Mutations in a nanobody against a pectinesterase inhibitor domain protein

The target was a pectinesterase inhibitor domain-containing protein from Orobanchaceae.

Target sequence: MEHFAPHYFLPIAILFLLTPRSFGDTQSLIVKICHQTSDFGFCQNTFNKHLFNPETDTKGLSQIAVTQTLIHATNTKIFISKAIRSEKDVELQNLYKICEVGYENLVGQFTDANFAFGRGDIRSMLFYVGKCERFVTDCQYVMGNQAPQLDVQNAQNRVLVQMSLFSGQLIG

Starting nanobody, numbered sequentially rather than by an antibody scheme: QVQLVESGGGLVQAGGSLRLSCAASGFLSSKSYMAWYRQAPGKEREWVAAILPSVDFTKYADSVKGRFTISRDNAKNTVYLQMNSLKPEDTAVYYCYVLQGDFYWGQGTQVTVSA

Computed backbone of the complex, before any changes:
């Protein structure tokens, strides 16, 4: 009676995980986009945290970027509104009001970008997104170093705007 | 849609004064943010002064505090920059900037301050 030597076969799913990634691969697209941003690590972590499918194309990555920008910018706007209500120093309160103008415009442009993206109108989406880094910069100029938590949020929102722009530019 | 046209630049001796005007075509919201920027040769464009008319608030860069005054005339749809005690380092192209629903830049006006 011949003894059949045990063979250890990798499952098909494990074999796919061992396959070298190539151009058009989701992780290669993420690296390409995130290299263009001001914070590669934040960019990469944000994309990977929100993937539904390990095989996500440029449209899927752009959807993540646009959605996450709208969420984070809205949260920053809420933070600013709370800071305005609680700030007792009138000069600092008014600096927050200038930042509020910028974030109202950022949220508005990304709302329009999200709508354009949902209709498949990438040209309009890129037009709205392409303006938005200025709104973060406007807040940064007037605020200087007077609001450390807002500085962090400004830096993150800048990366998210860049992610939306650079992912959107790869579509089509 | 807003178009911005600056005027009032020119050549002036150190210690002199100039008043820049930025006339807007179209509606300027009381909630808009307005600013002056400047760009010296070989330098990046830098923020100079801002106004938030909704709360009558102004803010200045440290380099111009006490010398420059930003103001707005709602009836004329115009933003001003009064520049006093001018120094050679104030030499630059001065740009008007408005943020409301979108951002808008003027074409710029040259200010040259001679020693």
């Amino acid at each position: 009676m011949e003894h059949f030597a045990p063979h250890y076969f990798l499952p098909i799913a494990i074999l796919f995980l061992l396959t070298p990634r190539s151009f058009g691969d989701t992780q290669s697209l993420i690296v390409k986009i995130c290299h263009q941003t001001s914070d590669f690590g934040f960019c990469q972590n944000t994309f990977n945290k929100h993937l539904f499918n390990p095989e996500t194309d440029t449209k899927g990555l752009s959807q993540i970027a646009v959605t996450q920008t709208l969420i984070h910018a809205t949260n920053t706007k809420i933070f600013i509104s709370k800071a305005i209500r609680s700030e007792k120093d009138v000069e600092l309160q008014n600096l927050y009001k200038i930042c509020e103008v910028g974030y109202e415009n950022l949220v508005g442009q990304f709302t329009d970008a999200n709508f354009a993206f949902g209709r498949g109108d990438i040209r309009s989406m890129l037009f709205y997104v392409g303006k938005c880094e200025r709104f973060v910069t406007d807040c940064q100029y007037v605020m200087g170093n007077q609001a450390p938590q807002l500085d962090v949020q400004n830096a993150q929102n800048r990366v998210l705007v860049q992610m939306s722009l650079f992912s959107g530019q790869l579509i089509g | 849609q807003v178009q911005l046209v600056e005027s009032g630049g020119g050549l002036v001796q150190a210690g002199g004064s100039l008043r820049l005007s930025c006339a807007a075509s179209g509606f300027l919201s009381s909630k808009s943010y307005m600013a002056w920027y400047r760009q010296a040769p070989g330098k990046e464009r830098e923020w100079v002064a801002a106004i938030l008319p909704s709360v009558d608030f102004t803010k200045y860069a440290d380099s111009v505090k006490g010398r420059f005054t930003i103001s707005r005339d709602n009836a004329k749809n115009t933003v001003y920059l009064q520049m006093n005690s001018l120094k050679p380092e104030d030499t630059a192209v001065y740009y008007c900037y408005v943020l409301q629903g979108d951002f808008y830049w003027g074409q710029g006006t040259q200010v040259t301050v001679s020693a």

All structures and binding effects here were model predictions, and experiments might show something different.

Modeling suggested that, upon Phe57Leu in CDR2, the binder lost much of its affinity. Phe57 had rested against target Glu91, Asn94, Leu95 and Ile98, whereas the mutant could not be placed reliably. Leucine, although hydrophobic, probably covered this helical surface less well than a broad ring.

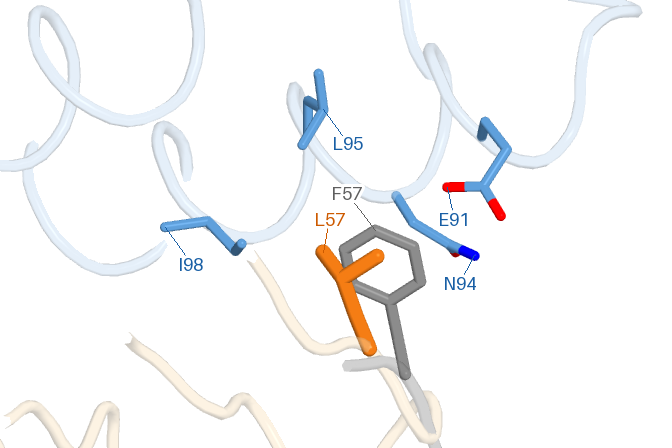
Phe57Leu is shown with the old side chain gray, the new one orange, and target Glu91, Asn94, Leu95 and Ile98 blue. Each close-up shows one of several predicted models, with close polar atoms joined by dashes; the discussion ignores those that don't recur across predictions.

The CDR3 mutant Tyr97His/Gly101Asn was predicted to bind far more weakly than the parent sequence. Tyr97 had touched target Arg134 and hydrogen-bonded to Asp138, while the Gly101 backbone had bonded to target Asn105 and Gln109. No dependable complex emerged, and the two effects could not be separated.

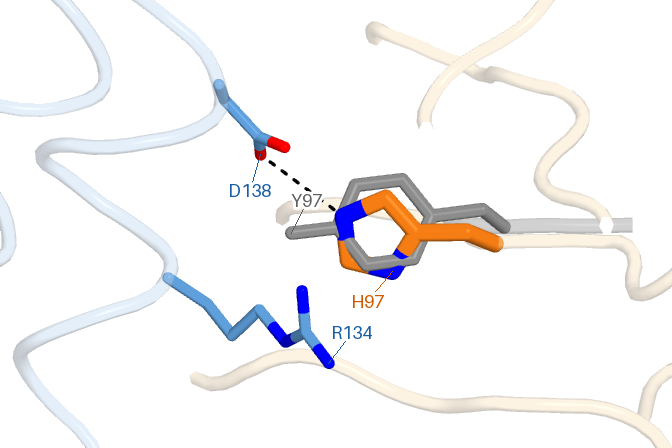
Tyr97His is shown with target Arg134 and Asp138.

The complex bearing Tyr33Phe in CDR1 and Val55Ser in CDR2 was predicted to be looser than the parent's. Phe33 kept the tyrosine's contacts with target Ile98, Asp138 and Val142 and added Val101. Ser55 traded packing against target Lys97 for a hydrogen bond to Asn94. These contacts did not readily explain the loss.

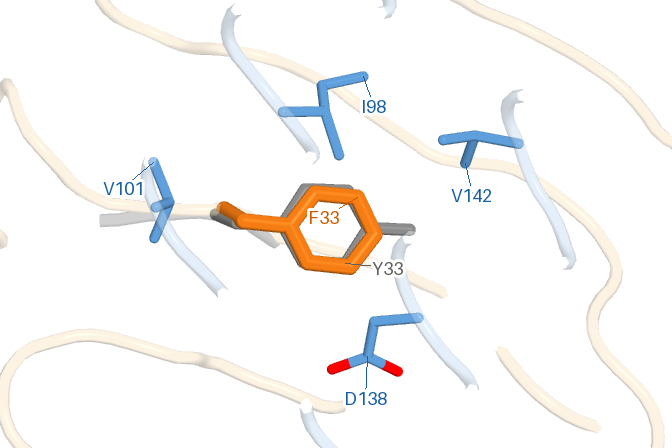
Tyr33Phe is shown with target Ile98, Val101, Asp138 and Val142.

The computed effect of Tyr97Leu was to weaken binding greatly, leaving no well-defined binding mode. Leucine offered neither a flat ring to lie against target Arg134 nor a hydroxyl for Asp138, so hydrophobicity alone appeared insufficient here.

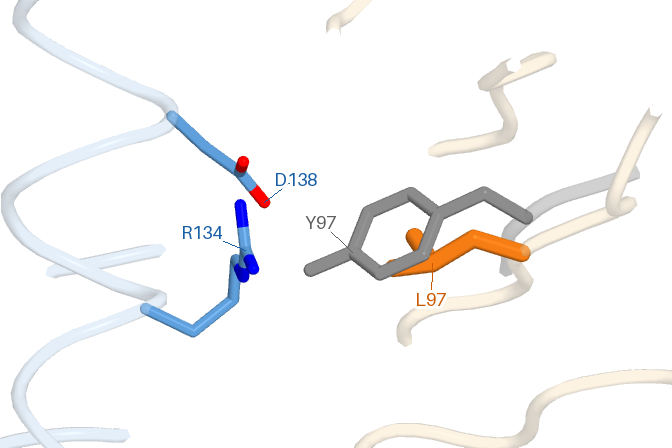
Tyr97Leu is shown with target Arg134 and Asp138.

With Pro53Trp in CDR2 and Phe103Tyr in CDR3, the complex was expected to form less readily. Neither residue at binder position 53 held a lasting target contact, and Tyr103 met target Lys131, Arg134 and Phe135 as phenylalanine had. Binder Val55 left target Lys97, but the cause of the decline was unclear.

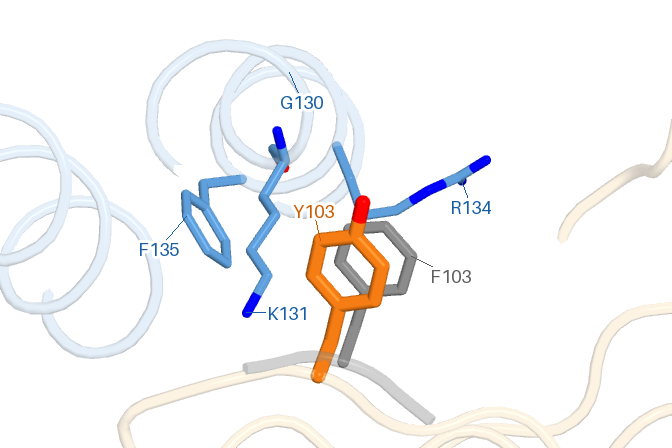
Phe103Tyr is shown with target Gly130, Lys131, Arg134 and Phe135.

In the model, Pro53Arg with Phe103Lys cost the binder much of its affinity, and its placement became uncertain. A lysine replacing Phe103 would have faced the positive charges of target Lys131 and Arg134. Repulsion was plausible, although Arg53 might also have contributed.

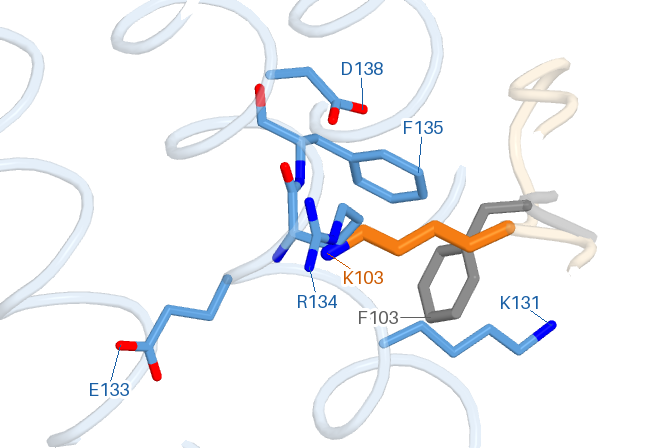
Phe103Lys, overlaid on the parent's pose, is shown with target Lys131, Glu133, Arg134, Phe135 and Asp138.

The CDR3 mutant Asp102Tyr was predicted to bind much more weakly than the parent sequence. Asp102 had formed a salt bridge with target Lys131, and the mutant found no convincing pose. A bulky, neutral ring was presumably a poor substitute for that small carboxylate.

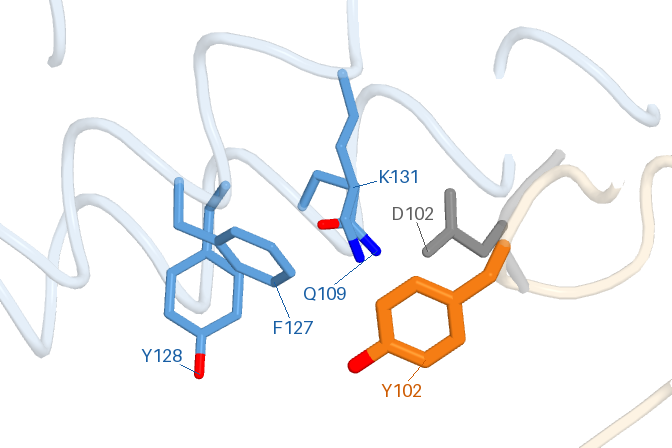
Asp102Tyr is shown with target Gln109, Phe127, Tyr128 and Lys131.

The complex bearing Pro53Ala was predicted to be tighter, and this mutant became the parent sequence. Neither proline nor alanine touched the target consistently, and binder Val55 lost its packing against target Lys97. The contacts did not account for the gain, which may have reflected a change in the CDR2 backbone's freedom.

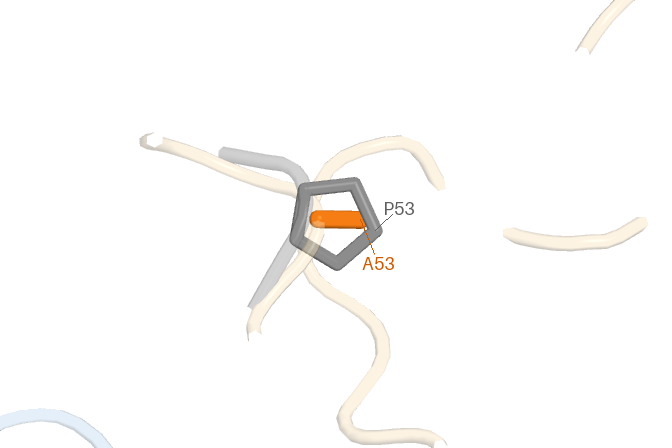
Pro53Ala is shown with no target residue near enough to draw.

Phe103Asp left computed binding about as it was and was not carried forward. Packing against target Lys131, Arg134 and Phe135 gave way to a salt bridge with Lys131. Binder Lys59 lost its bridge to target Glu91 and reached Val142, while binder Tyr97 left target Asp138. Gains and losses apparently balanced.

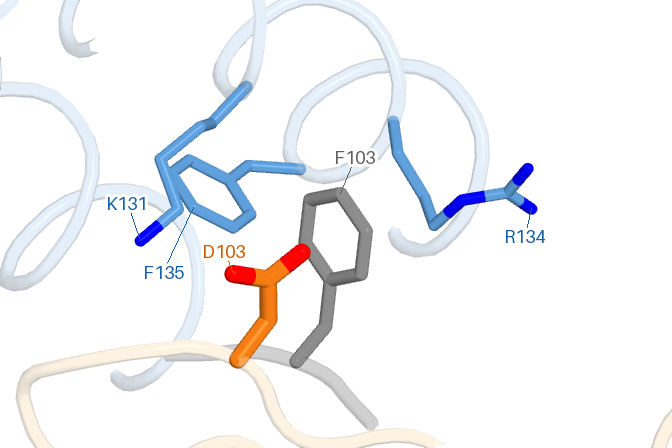
Phe103Asp is shown with target Lys131, Arg134 and Phe135.

With Tyr33Arg, the complex was expected to form far less readily, and no reliable arrangement was found. Tyr33 had lain against target Ile98 and Val142, a nonpolar patch probably ill suited to a charged, flexible side chain.

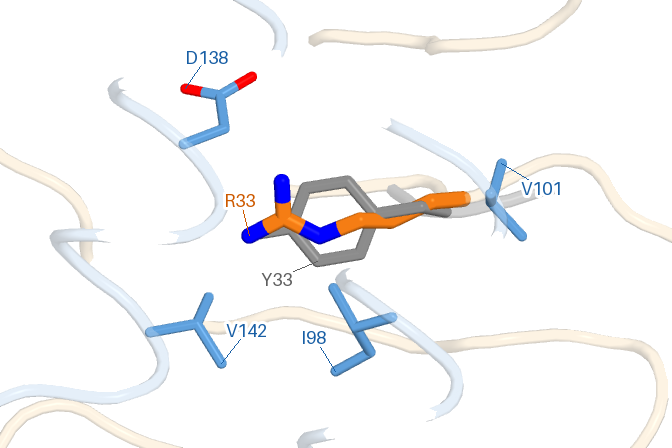
Tyr33Arg is shown with target Ile98, Val101, Asp138 and Val142.

Modeling suggested that, upon Gly101Asn and Phe103Asp together, the binder gained affinity, and both entered the parent sequence. Asp103 again bridged to target Lys131. Asn101 only grazed target Asn105 and Gln109, and backbone bonding to Asn105 passed from binder residues 101 and 102 to Gln100. Binder Tyr37 reached target Arg134, while Tyr97 again left Asp138. Since Phe103Asp alone had been neutral, Asn101 appeared to supply the gain in this pairing, perhaps by reshaping the loop.

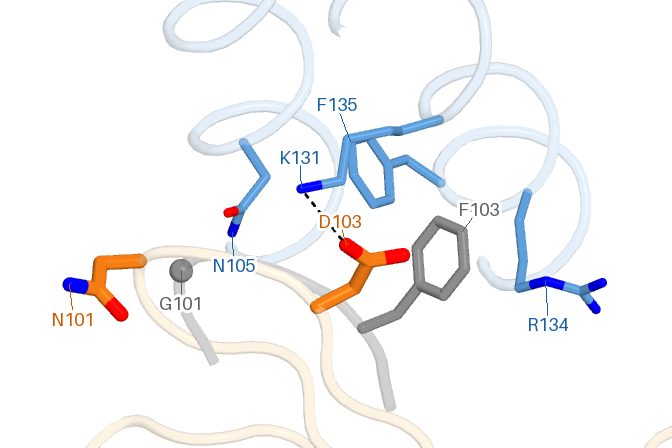
Gly101Asn and Phe103Asp are shown with target Asn105, Lys131, Arg134 and Phe135.

The Asn101Tyr mutant was predicted to bind far more weakly than the parent sequence. Tyrosine merely brushed target Asn105 and lost the faint contact with Gln109. So small a change hardly explained the outcome, though the loop may have accommodated a large ring poorly.

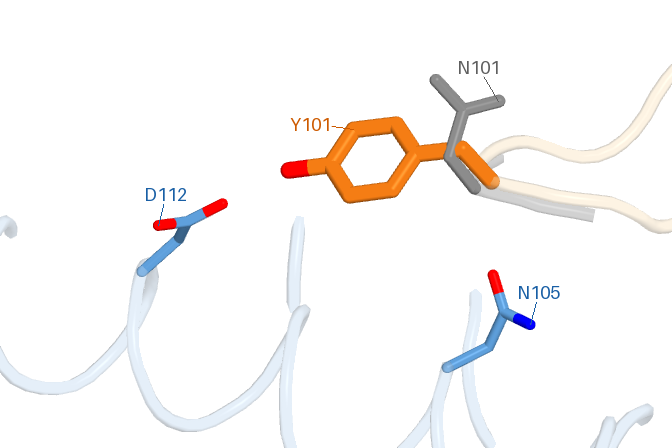
Asn101Tyr is shown with target Asn105 and Asp112.

The complex bearing Phe57Asn and Asp103Gln was predicted to be much looser and had no settled geometry. The mutations removed both the ring covering target Leu95 and Ile98 and a charge paired with target Lys131. The result echoed Phe57Leu, although either mutation could have contributed.

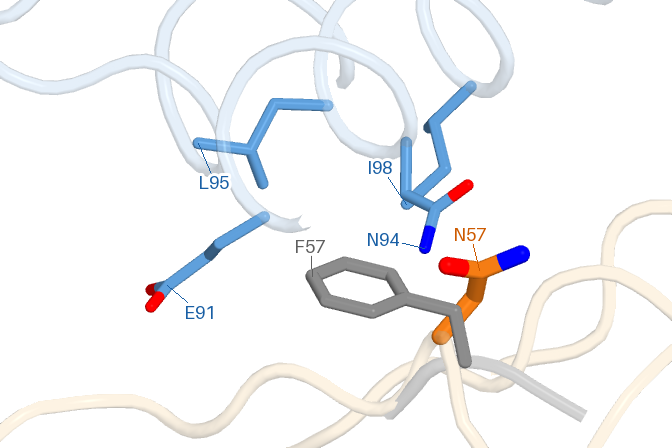
Phe57Asn, overlaid on the parent's pose, is shown with target Glu91, Asn94, Leu95 and Ile98.

The computed effect of Val55Thr with Phe57Tyr was to strengthen binding, and both joined the parent sequence. Valine had scarcely reached target Asn94 and Lys97, whereas Thr55 hydrogen-bonded to Asn94. Tyr57 kept the ring's packing and added a hydrogen bond to target Glu91. The Asp102 backbone also regained target Asn105. The two hydroxyls seemed to suit the polar rim of this patch, though neither was tested alone.

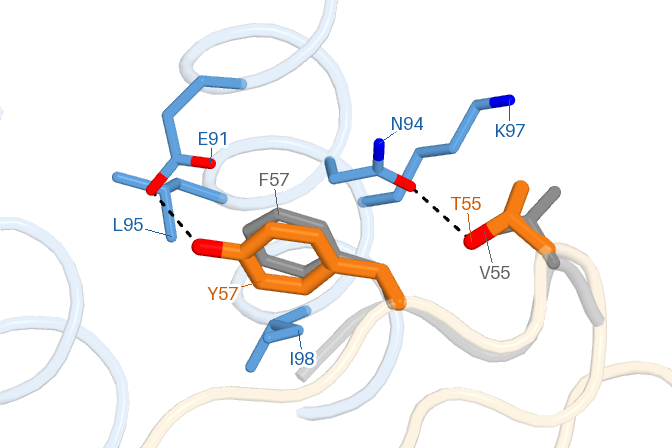
Val55Thr and Phe57Tyr are shown with target Glu91, Asn94, Leu95, Lys97 and Ile98.

With Tyr33Asn and Asp103Glu, the complex was expected to form much less readily, and the binder's position was unresolved. Tyr33 had covered target Ile98 and Val101, and Asp103 had paired with target Lys131. Because glutamate preserved the charge, loss of the ring was the likelier cause, but the added length could also have mattered.

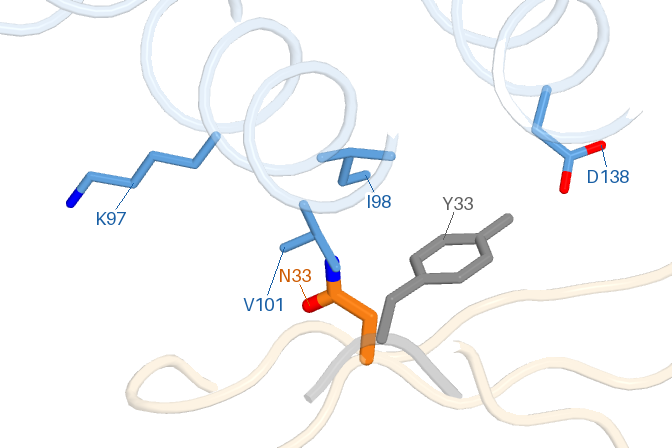
Tyr33Asn, overlaid on the parent's pose, is shown with target Lys97, Ile98, Val101 and Asp138.

In the model, Lys31Pro in CDR1 with Lys59Gly in CDR2 sharply reduced affinity. Lys31 had only skimmed target Val101, while Lys59 had packed against target Leu95 and Val142. The mutant adopted a different pose, with Pro31 making no persistent contact and Gly59 just reaching target Ile71. Lost packing or altered loop backbones could have been responsible.

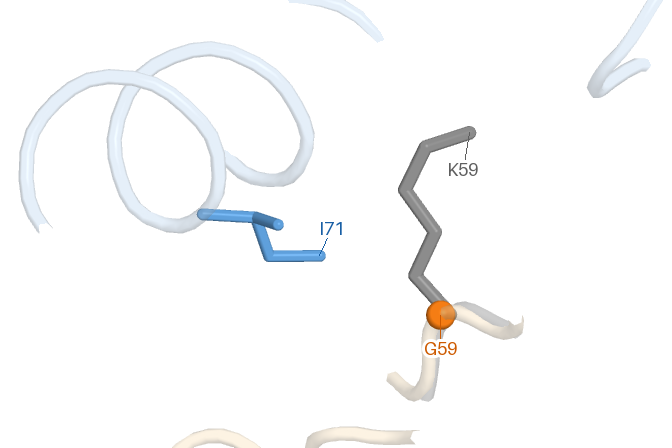
Lys59Gly is shown near target Ile71, with the parent binder overlaid on the new pose.

The Tyr57Phe/Asp103Gln mutant was predicted to bind more weakly than the parent sequence. Phe57 kept its packing but lost the hydrogen bond to target Glu91. Gln103 exchanged the salt bridge with target Lys131 for a bond to its backbone and contact with Arg134. Binder Asp102 also lost its bond to target Gln109. Extra packing by binder Tyr33 and Tyr37 apparently did not compensate.

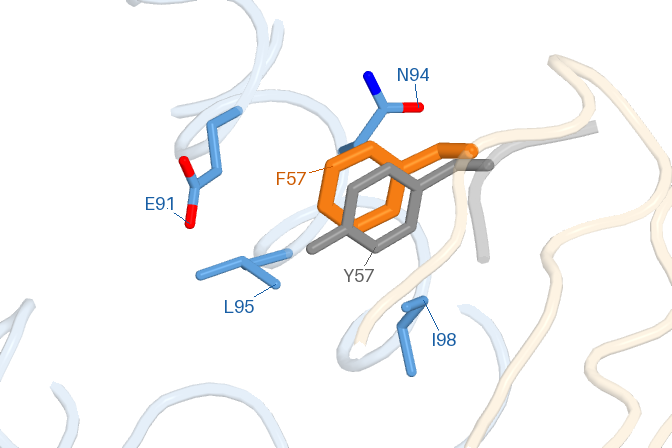
Tyr57Phe is shown with target Glu91, Asn94, Leu95 and Ile98.

The complex bearing Thr55Ile and Tyr57Phe was predicted to be far looser than the parent's. Both residues still packed against the target, but the hydrogen bonds to its Asn94 and Glu91 disappeared, as did the Asp102 backbone bond to target Asn105. Nonpolar contact alone seemed inadequate at this rim.

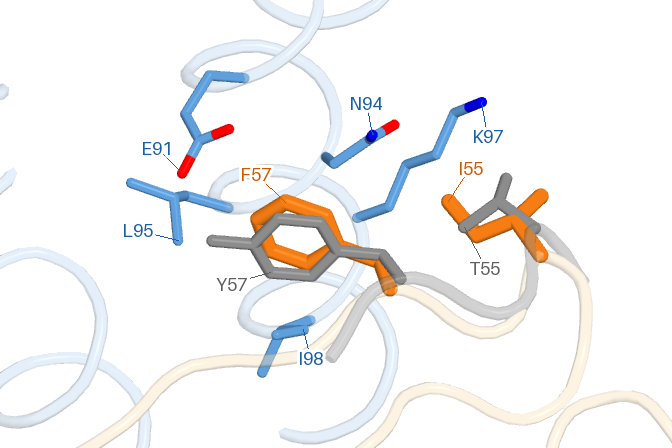
Thr55Ile and Tyr57Phe are shown with target Glu91, Asn94, Leu95, Lys97 and Ile98.

The best design carried Pro53Ala, Val55Thr, Phe57Tyr, Gly101Asn and Phe103Asp. It was predicted to bind far better than the starting nanobody, with a confidently modeled interface.

Final sequence: QVQLVESGGGLVQAGGSLRLSCAASGFLSSKSYMAWYRQAPGKEREWVAAILASTDYTKYADSVKGRFTISRDNAKNTVYLQMNSLKPEDTAVYYCYVLQNDDYWGQGTQVTVSA

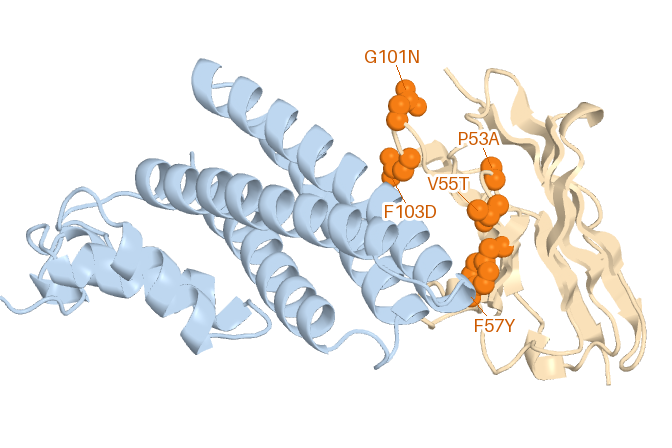
The final complex is shown with the target pale blue, the binder pale orange and the mutated side chains as orange spheres.

The predictions favored aromatic cover for the target's nonpolar helical surface, with binder Tyr33 on Ile98 and Val101, and binder Tyr57 on Leu95 and Ile98. At the rim they favored the hydroxyl pair Thr55 and Tyr57, bonded to target Asn94 and Glu91. Binder Tyr97 against target Arg134 was also worth keeping, while binder Trp47, Leu52, Lys59 and Leu99 supplied further packing. Target Lys131 called for nearby negative charge, chiefly from binder Asp102, with Asp103 favored alongside Asn101. Alanine was preferred at binder position 53, outside the contact surface. The predictions argued against removing the rings at binder positions 33, 57 and 97 or placing bulky rings at 101 and 102, and, less certainly, against positive charge at 103.